Nanobody mutants against a bacterial thioredoxin family protein

The target was a bacterial protein of the thioredoxin family, possibly a single domain of it. The site spanned several strands and the helices and loops beside them. All structures and outcomes here were predictions from a structural model, plausible but never verified by experiment.

Target sequence: MTLSKSAIESPVTLVVYGREECHLCQNMIADLHELQGRLHFQIKLVDIDNDTELTARYGVRIPVLVVDGEEICHYHLNPIALDAYFARIR

Starting nanobody: QLQLVESGGGLVQAGGSMRLSCAASGFSNIYEIGWHRQAPGKQRELVAKIVYGSTDYDDSVKGRFTISRDNTKNTVYLQMNSLKVEDTAVYYCAALVLTFKGNKTYWGQGTQVTVSS

Predicted structure:
């Protein structure tokens, strides 16, 4: 079988926009790890300071959780909003 | 201090079983944790890992090895059944931590597994 199971079975990527020295960012990451016990996703961290457009868009609002271009929440993880997203893509 | 400590290795007859343990201390967020092995004269290769709540196995060990995690003790196990001489290697625990400045991989010191015919 030559089908790429990783492309079909790859979990949704949740993107966290933030920066390393950001307490709220670390809290959101920790909360996301806890949710991986019941929701299937991978995490990508994006340092906004590498891109002036990202810094302008997100700088006062970090951390921002984005999936498929949709902002799910910012500052603090919103599990209800994240659950609603996963319910929509079924 | 961030530390990975392997245990459980040793000598075992072919067809036998062995359980390796990896205790992770000092880590606050591990994204991926698993086992690699290095046989004499060969490069280190992935054996099994846990990432985003899922398990992934090298084809050579599927059906024989099982990786599991004890969330309460931050400990990862490798149950190795139906061992073969070619499973002889030093087994290393490895942990991946995500950061905004790039990912970091931590390694244990390794534990020897020797499978005799």
């Amino acid at each position: 079988m030559t089908l790429s199971k990783s492309a079909i079975e790859s979990p949704v990527t949740l993107v966290v926009y933030g920066r390393e020295e950001c307490h709220l960012c670390q809290n959101m990451i920790a909360d996301l790890h806890e949710l991986q016990g019941r929701l299937h996703f991978q995490i990508k961290l994006v340092d906004i300071d590498n891109d002036t457009e990202l810094t302008a868009r997100y700088g006062v609002r970090i951390p921002v959780l984005v999936v498929d271009g949709e902002e799910i929440c910012h500052y603090h993880l919103n599990p209800i909003a994240l659950d609603a997203y996963f319910a929509r893509i079924r | 201090q961030l530390q990975l400590v392997e245990s459980g290795g040793g000598l075992v007859q072919a067809g036998g079983s062995m359980r390796l343990s990896c205790a992770a201390s000092g880590f606050s967020n591990i994204y991926e944790i698993g086992w690699h092995r290095q046989a004499p004269g060969k490069q280190r290769e992935l054996v099994a890992k846990i990432v985003y709540g899922s398990t992934d196995y090298d084809d050579s060990v599927k059906g024989r090895f099982t990786i599991s995690r004890d969330n309460t003790k931050n400990t990862v196990y490798l149950q190795m059944n139906s061992l073969k001489v070619e499973d002889t290697a030093v087994y290393y625990c490895a942990a991946l931590v995500l950061t905004f400045k790039g990912n970091k991989t931590y390694w244990g010191q390794g534990t020897q597994v020797t499978v005799s015919s």

Numbering ran sequentially along each chain, not by an antibody scheme. At the start, the binder's CDR3 loop set Leu98, Phe100 and Lys101 against the target's strands and nearby residues, supported by Tyr31 in CDR1 and Tyr52 in CDR2. Every swap was made in the binder, on the best design so far, called the current lead.

The first mutant was Tyr52Phe, at a tyrosine resting on target Pro11 and Gln42. With this swap in the binder, predicted affinity held, and the starting design remained the current lead. Phenylalanine kept both contacts and added target His40, suggesting that the hydroxyl mattered little at this stage.

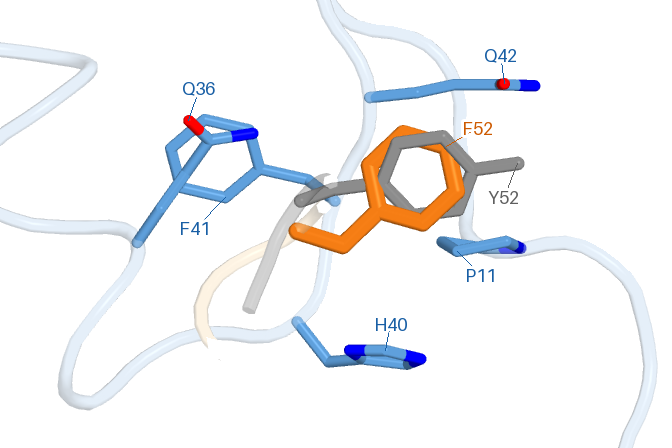
Tyr52Phe near target Pro11, His40 and Gln42, with the old side chain gray, the new one orange and target residues blue. Only one of the repeated predictions is pictured each time, with dashes for its possible hydrogen bonds; a bond that most other predictions lack is treated as absent in the text.

Asn29Asp + Leu98Asn + Phe100His came next. Asn29 had grazed target Ile29 and His33, Leu98 lay on target Ile43 and Leu45, and Phe100 filled a pocket including target Val16, Cys25, Ile29 and Leu45. Carrying these swaps, the binder was predicted to bind far worse than the current lead. No reliable pose emerged, plausibly because polar side chains suited the greasy patch poorly.

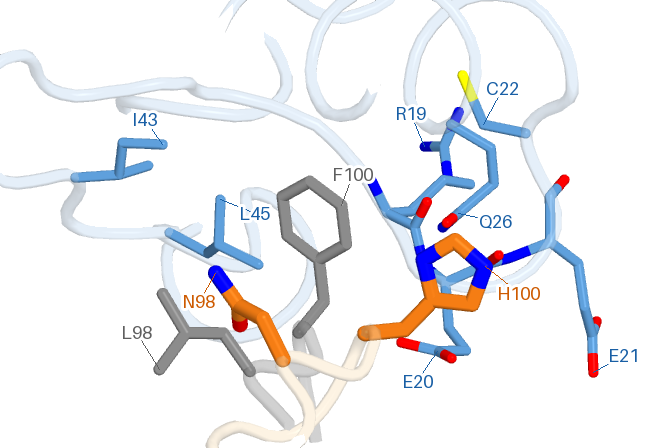
Phe100His and Leu98Asn laid onto the earlier pose, near target Glu20, Ile43 and Leu45.

Asn29Asp + Ser54Lys + Phe100Tyr changed the same asparagine and pocket ring, plus a CDR2 serine that brushed target His40. Predicted affinity worsened sharply. The binder could not be placed with confidence. Burying a hydroxyl may have been costly, but the new charges could also have contributed.

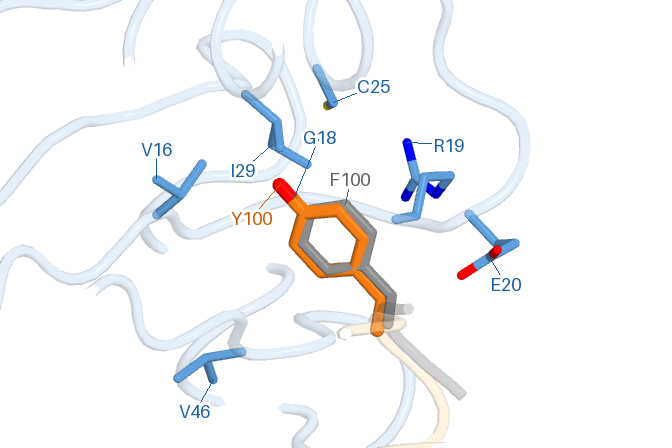
Phe100Tyr among target Val16, Gly18, Cys25 and Ile29.

Phe100Trp altered only the residue in the pocket. Modelling suggested far poorer binding. There was no dependable pose, and the likely reason was that the larger indole did not fit a space suited to a phenyl ring.

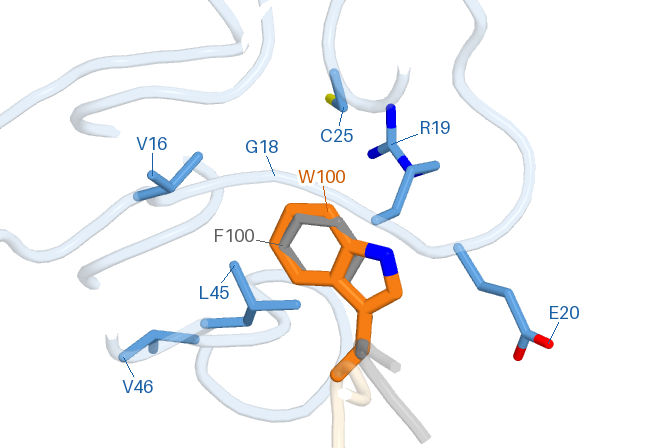
Phe100Trp among target Val16, Cys25, Leu45 and Val46.

Tyr52Glu + Leu98Val + Lys101Gly replaced the ring on target Pro11, the leucine on target Ile43 and Leu45, and a lysine salt-bridged to target Asp47. The mutant was expected to bind much less tightly. It found no settled position, perhaps because it gave up hydrophobic packing and a charge pair together.

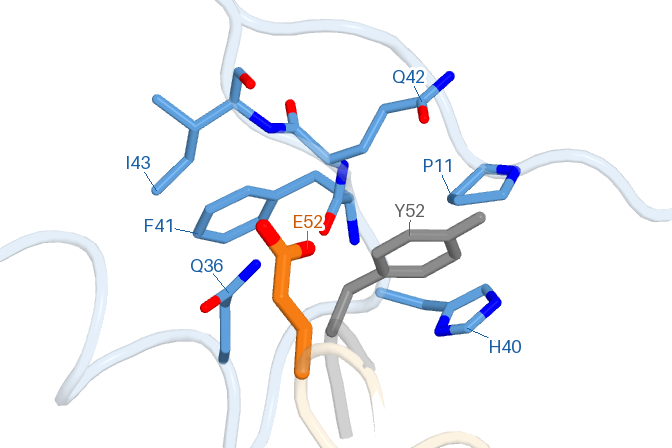
Tyr52Glu laid onto the earlier pose, near target Pro11, His40 and Gln42.

Asn29Ser + Tyr31Phe + Tyr52Phe + Ser54Asn revisited the positions near target Ile29, Pro11 and His40, and added Tyr31, which lay against target Ile43 and hydrogen-bonded to its backbone. The computed outcome was a loss of binding. Phe31, lacking the hydroxyl, only brushed target His33, Phe52 moved to target Gln36, and Ser29 and Asn54 made glancing contacts. The displaced rings may have caused the loss, though no swap was isolated.

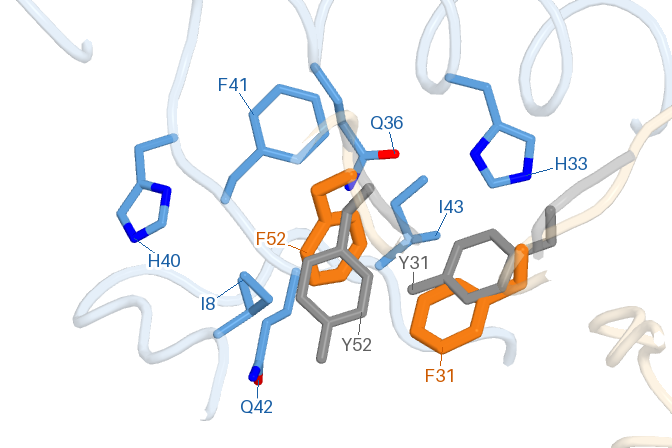
Tyr52Phe and Tyr31Phe near target His33, Gln36, Gln42 and Ile43.

Ser54His + Leu98Ile + Phe100Tyr changed the serine by target His40 and both CDR3 residues on target Leu45. When these went into the binder, predicted affinity fell. His54 hydrogen-bonded to target His40, Ile98 kept the leucine's partners, and Tyr100 bonded to the backbone of target Val16. The added bonds apparently did not repay some other cost, possibly that of fitting a hydroxyl into the pocket.

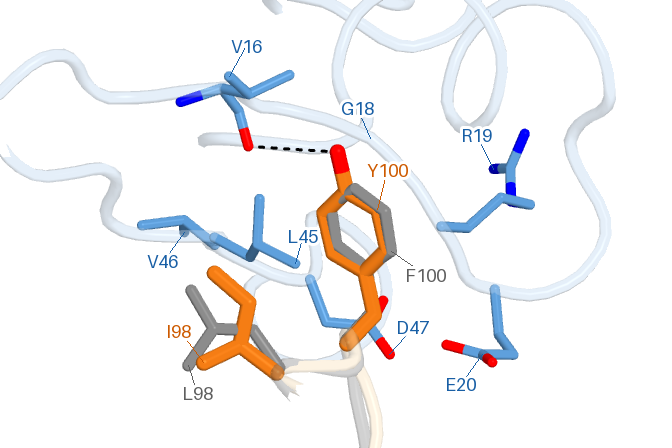
Phe100Tyr and Leu98Ile near target Val16, Glu20 and Leu45.

In Ser28Asn + Tyr31Gln + Lys49Tyr + Lys104Tyr, only Tyr31 among the old residues had a steady partner, target Ile43. Carrying this set, the binder was predicted to bind better, and it became the current lead. Tyr49 packed against target Leu3, and binder Glu32 gained hydrogen bonds to the backbone of target Leu3 and Ser4. Gln31 merely grazed target Ile43, Asn28 and Tyr104 made no lasting contact, and binder Lys101 left target Glu20. Engaging the target's N-terminal segment probably helped, but the credit belonged to the whole set.

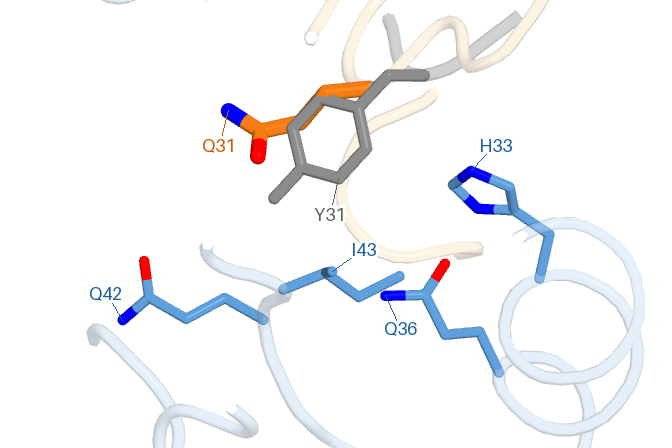
Tyr31Gln near target His33, Gln36, Gln42 and Ile43.

Val51Trp replaced a CDR2 valine in light contact with target Ser4 and Ile8. The calculation suggested poorer binding. Tryptophan only skimmed target Gln42, while binder Tyr52 lost target Pro11 and gained Gln36. The bulk may have displaced that neighbouring ring, outweighing a new bond from binder Asn29 to target His33.

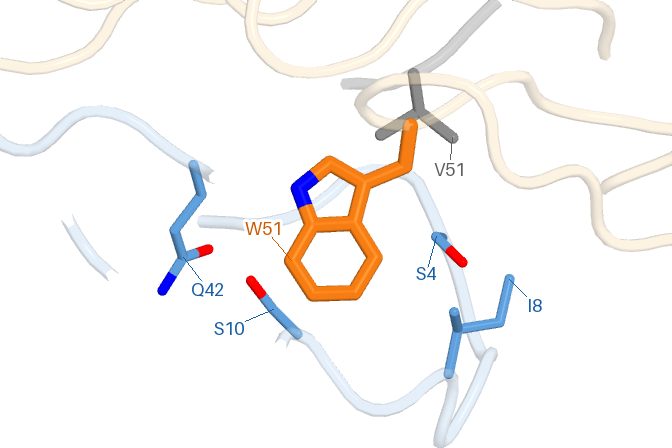
Val51Trp near target Ser4, Ile8 and Gln42.

Asn29Ser shortened a CDR1 residue that now hydrogen-bonded to target Gln26 and leaned on target Ile29. With it, the binder was expected to bind more tightly, and the swap was kept. Serine itself only brushed target Ile29 and His33, but hydrogen bonds appeared from binder Gln31 to the target Ile43 backbone, binder Glu32 to target Ser4, and the binder Tyr52 backbone to target His40. The smaller side chain likely let the loops settle closer.

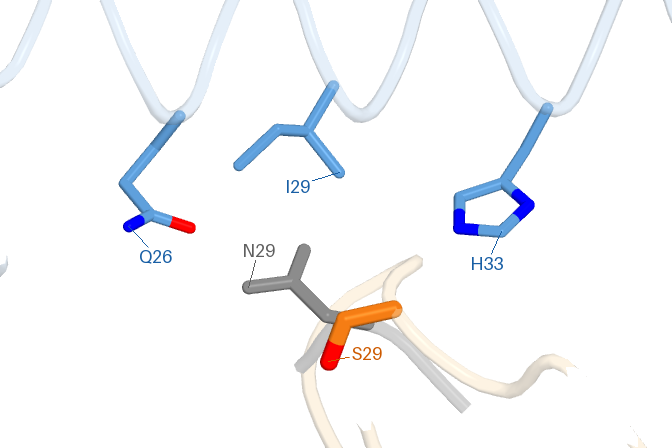
Asn29Ser near target Gln26, Ile29 and His33.

Val51Asn returned to the valine beside target Ser4 and Ile8. The predicted outcome was a large loss of binding. Asparagine scarcely reached target Ser4, binder Glu32 and Leu46 each lost a contact with that serine, and binder Gln31 lost its bond to target Ile43. The effect seemed indirect, since the valine's own light contacts could not explain its size.

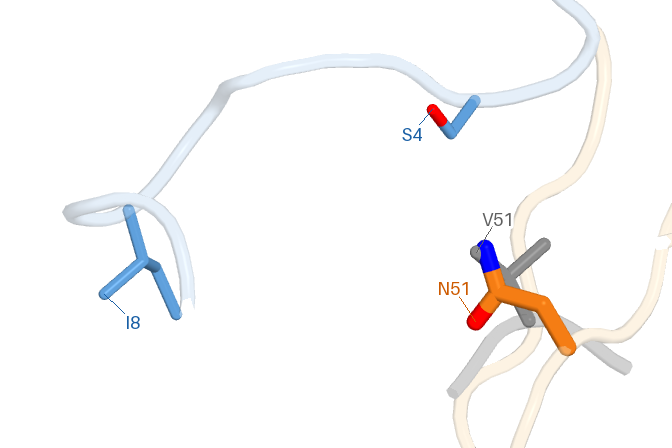
Val51Asn near target Ser4 and Ile8.

Ser29Asn + Val51Gln + Leu96Trp changed the serine near target His33, the same valine, and a CDR3 leucine resting on target Leu3. Once these were in the binder, modelled affinity fell steeply. No trustworthy pose remained. Undoing Asn29Ser probably contributed, and tryptophan may have crowded the target's N-terminus.

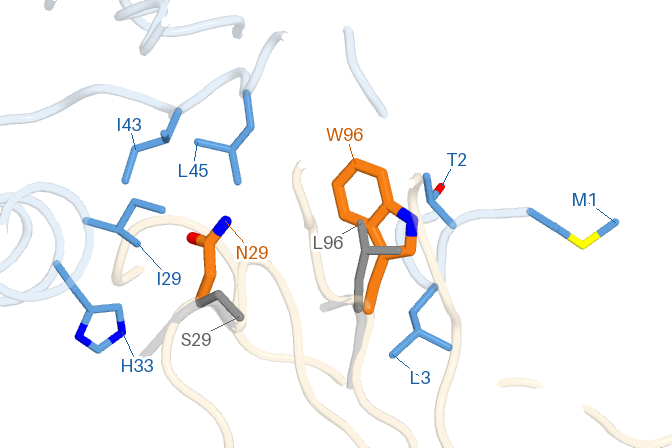
Leu96Trp and Ser29Asn near target Met1, Leu3, Ile29 and His33.

Asn103Asp altered a CDR3 residue with no steady target partner. The mutant was predicted to bind like the current lead and was not kept. Aspartate also stayed clear of the target, which likely explained the tolerance. Elsewhere, binder Asp56 gained a bond to target Ser6, while contacts with target Ser4 and Lys5 were lost.

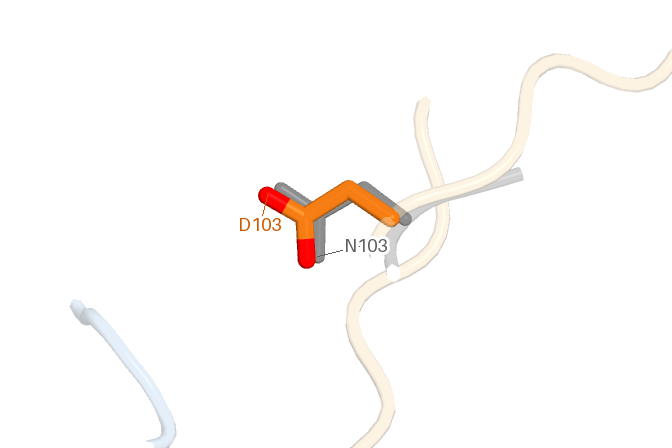
Asn103Asp, with no target residue close enough to draw.

Asn28Thr + Glu32Tyr + Leu96Tyr replaced an asparagine grazing target Ile29 and His33, the glutamate bonded to target Leu3 and Ser4, and the leucine on target Leu3. Modelling pointed to far poorer binding. Thr28 made only faint contacts, Tyr32 just reached target Ser6, and Tyr96 had no stable partner. Losing the hold on the target's N-terminal segment was the likely cause.

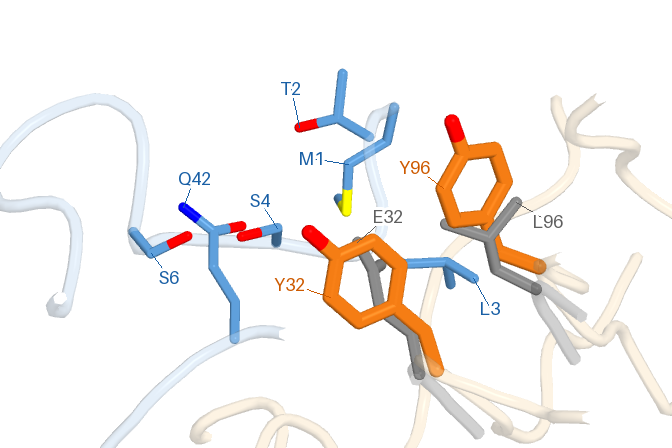
Glu32Tyr and Leu96Tyr near target Met1, Leu3, Ser4 and Ser6.

Ser54Thr added a methyl group to a residue lightly touching target Ile8 and His40. The binder was expected to bind about as tightly, so the current lead stayed. Threonine made the same light contacts, although binder Tyr52 lost a hydrogen bond to target Gln42. This edge position apparently had room for a small addition.

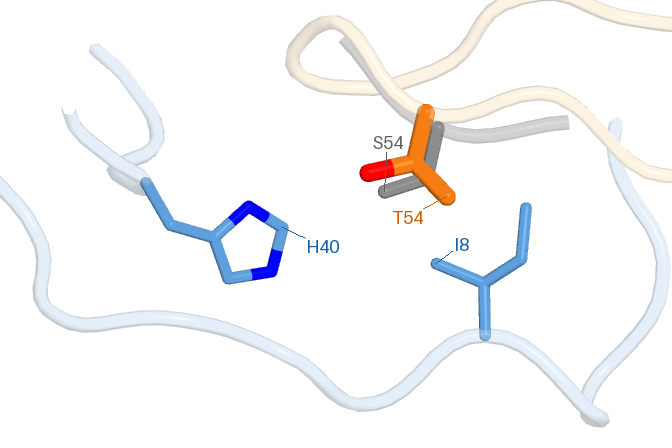
Ser54Thr near target Ile8 and His40.

Asn28Thr + Gln31Ser + Tyr49Lys + Val51Gln changed the lightly engaged Asn28 and Val51, the glutamine bonded to the target Ile43 backbone, and the tyrosine on target Leu3. The computed result was a loss of binding. The pose shifted, Thr28 and Lys49 had no steady partners, Ser31 and Gln51 made only passing contact, and binder Glu32 lost its bonds to target Leu3 and Ser4. This fitted a role for Tyr49 in securing that segment, without proving it.

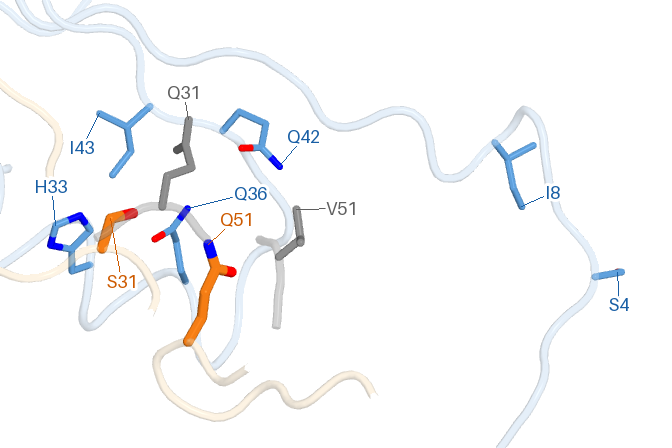
Gln31Ser and Val51Gln near target Ser4, His33, Gln36 and Ile43.

Gln31Asp + Val51Lys + Thr55Val replaced the glutamine on target Gln42 and Ile43, along with CDR2 residues that brushed target Ile8. With these swaps in place, predicted affinity rose, and the mutant became the current lead. Asp31 hydrogen-bonded to target His33, Lys51 grazed target Ser4, and Val55 had no steady contact. Binder Asn28, Ser29 and Leu46 gained contacts with target Gln26, Ala30 and Leu3 respectively, while binder Glu32 lost its bonds to target Ser4. A closer fit of CDR1 along the target helix, with a carboxylate facing histidine, may have outweighed that loss.

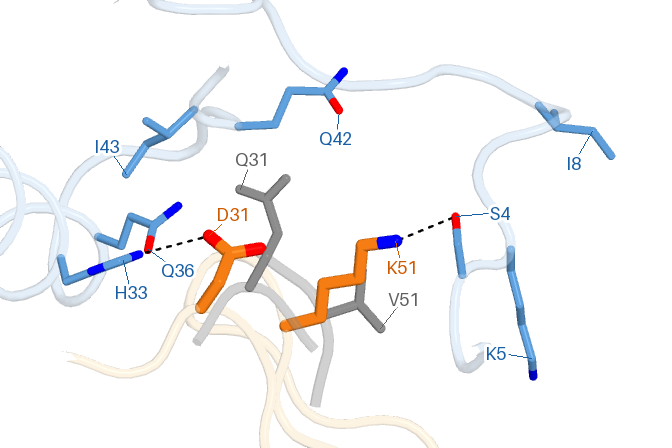
Gln31Asp and Val51Lys near target Ser4, His33, Gln42 and Ile43.

Ile33Met + Lys51Asp + Tyr52Trp + Phe100Met changed a CDR1 isoleucine with no steady contact, the lysine near target Ser4, the tyrosine on target Pro11, His40 and Gln42, and the pocket ring. Carrying them, the binder was predicted to bind far worse than the current lead. It could not be positioned reliably. Loss of the phenyl ring was a likely contributor, though the other swaps could not be excluded.

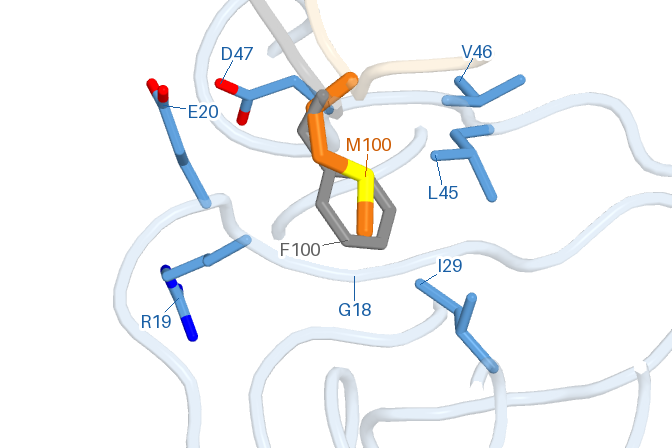
Phe100Met among target Gly18, Glu20, Ile29 and Leu45.

The best design overall carried Ser28Asn + Asn29Ser + Tyr31Asp + Lys49Tyr + Val51Lys + Thr55Val + Lys104Tyr, and was predicted to bind far better than the start.

Final sequence: QLQLVESGGGLVQAGGSMRLSCAASGFNSIDEIGWHRQAPGKQRELVAYIKYGSVDYDDSVKGRFTISRDNTKNTVYLQMNSLKVEDTAVYYCAALVLTFKGNYTYWGQGTQVTVSS

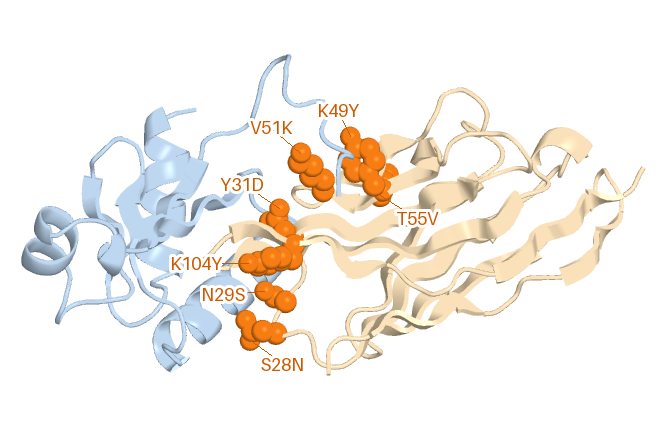
The final complex, with the target pale blue, the binder pale orange and side chains that differ from the start as orange spheres.

The predictions favored, above all, phenylalanine at binder position 100, in the pocket around target Val16, Cys25, Ile29 and Leu45. Every mutant that replaced it fared worse, although only tryptophan was tested alone. Beside it, the favored binder kept hydrophobic Leu98 on target Ile43 and Leu45 and positive Lys101 at target Asp47, with an aromatic ring at 52 against target Pro11 and Gln42. Along the target helix, short polar side chains were preferred: serine at 29, which helped by itself, and Asn28 and Asp31, which arrived in combinations. The target's Met1 and Leu3 were covered by binder Tyr49, Leu96 and Thr105 and framework His36 and Leu46.

The predictions argued against enlarging Phe100, against sets that made the hydrophobic CDR3 contacts polar, and against sets placing bulky rings at binder 32 and 96. Binder position 51 called for care despite its slight contacts, since tryptophan and asparagine each lowered predicted affinity while lysine was accepted in a combination. Conservative swaps at binder 54 and 103 made little difference.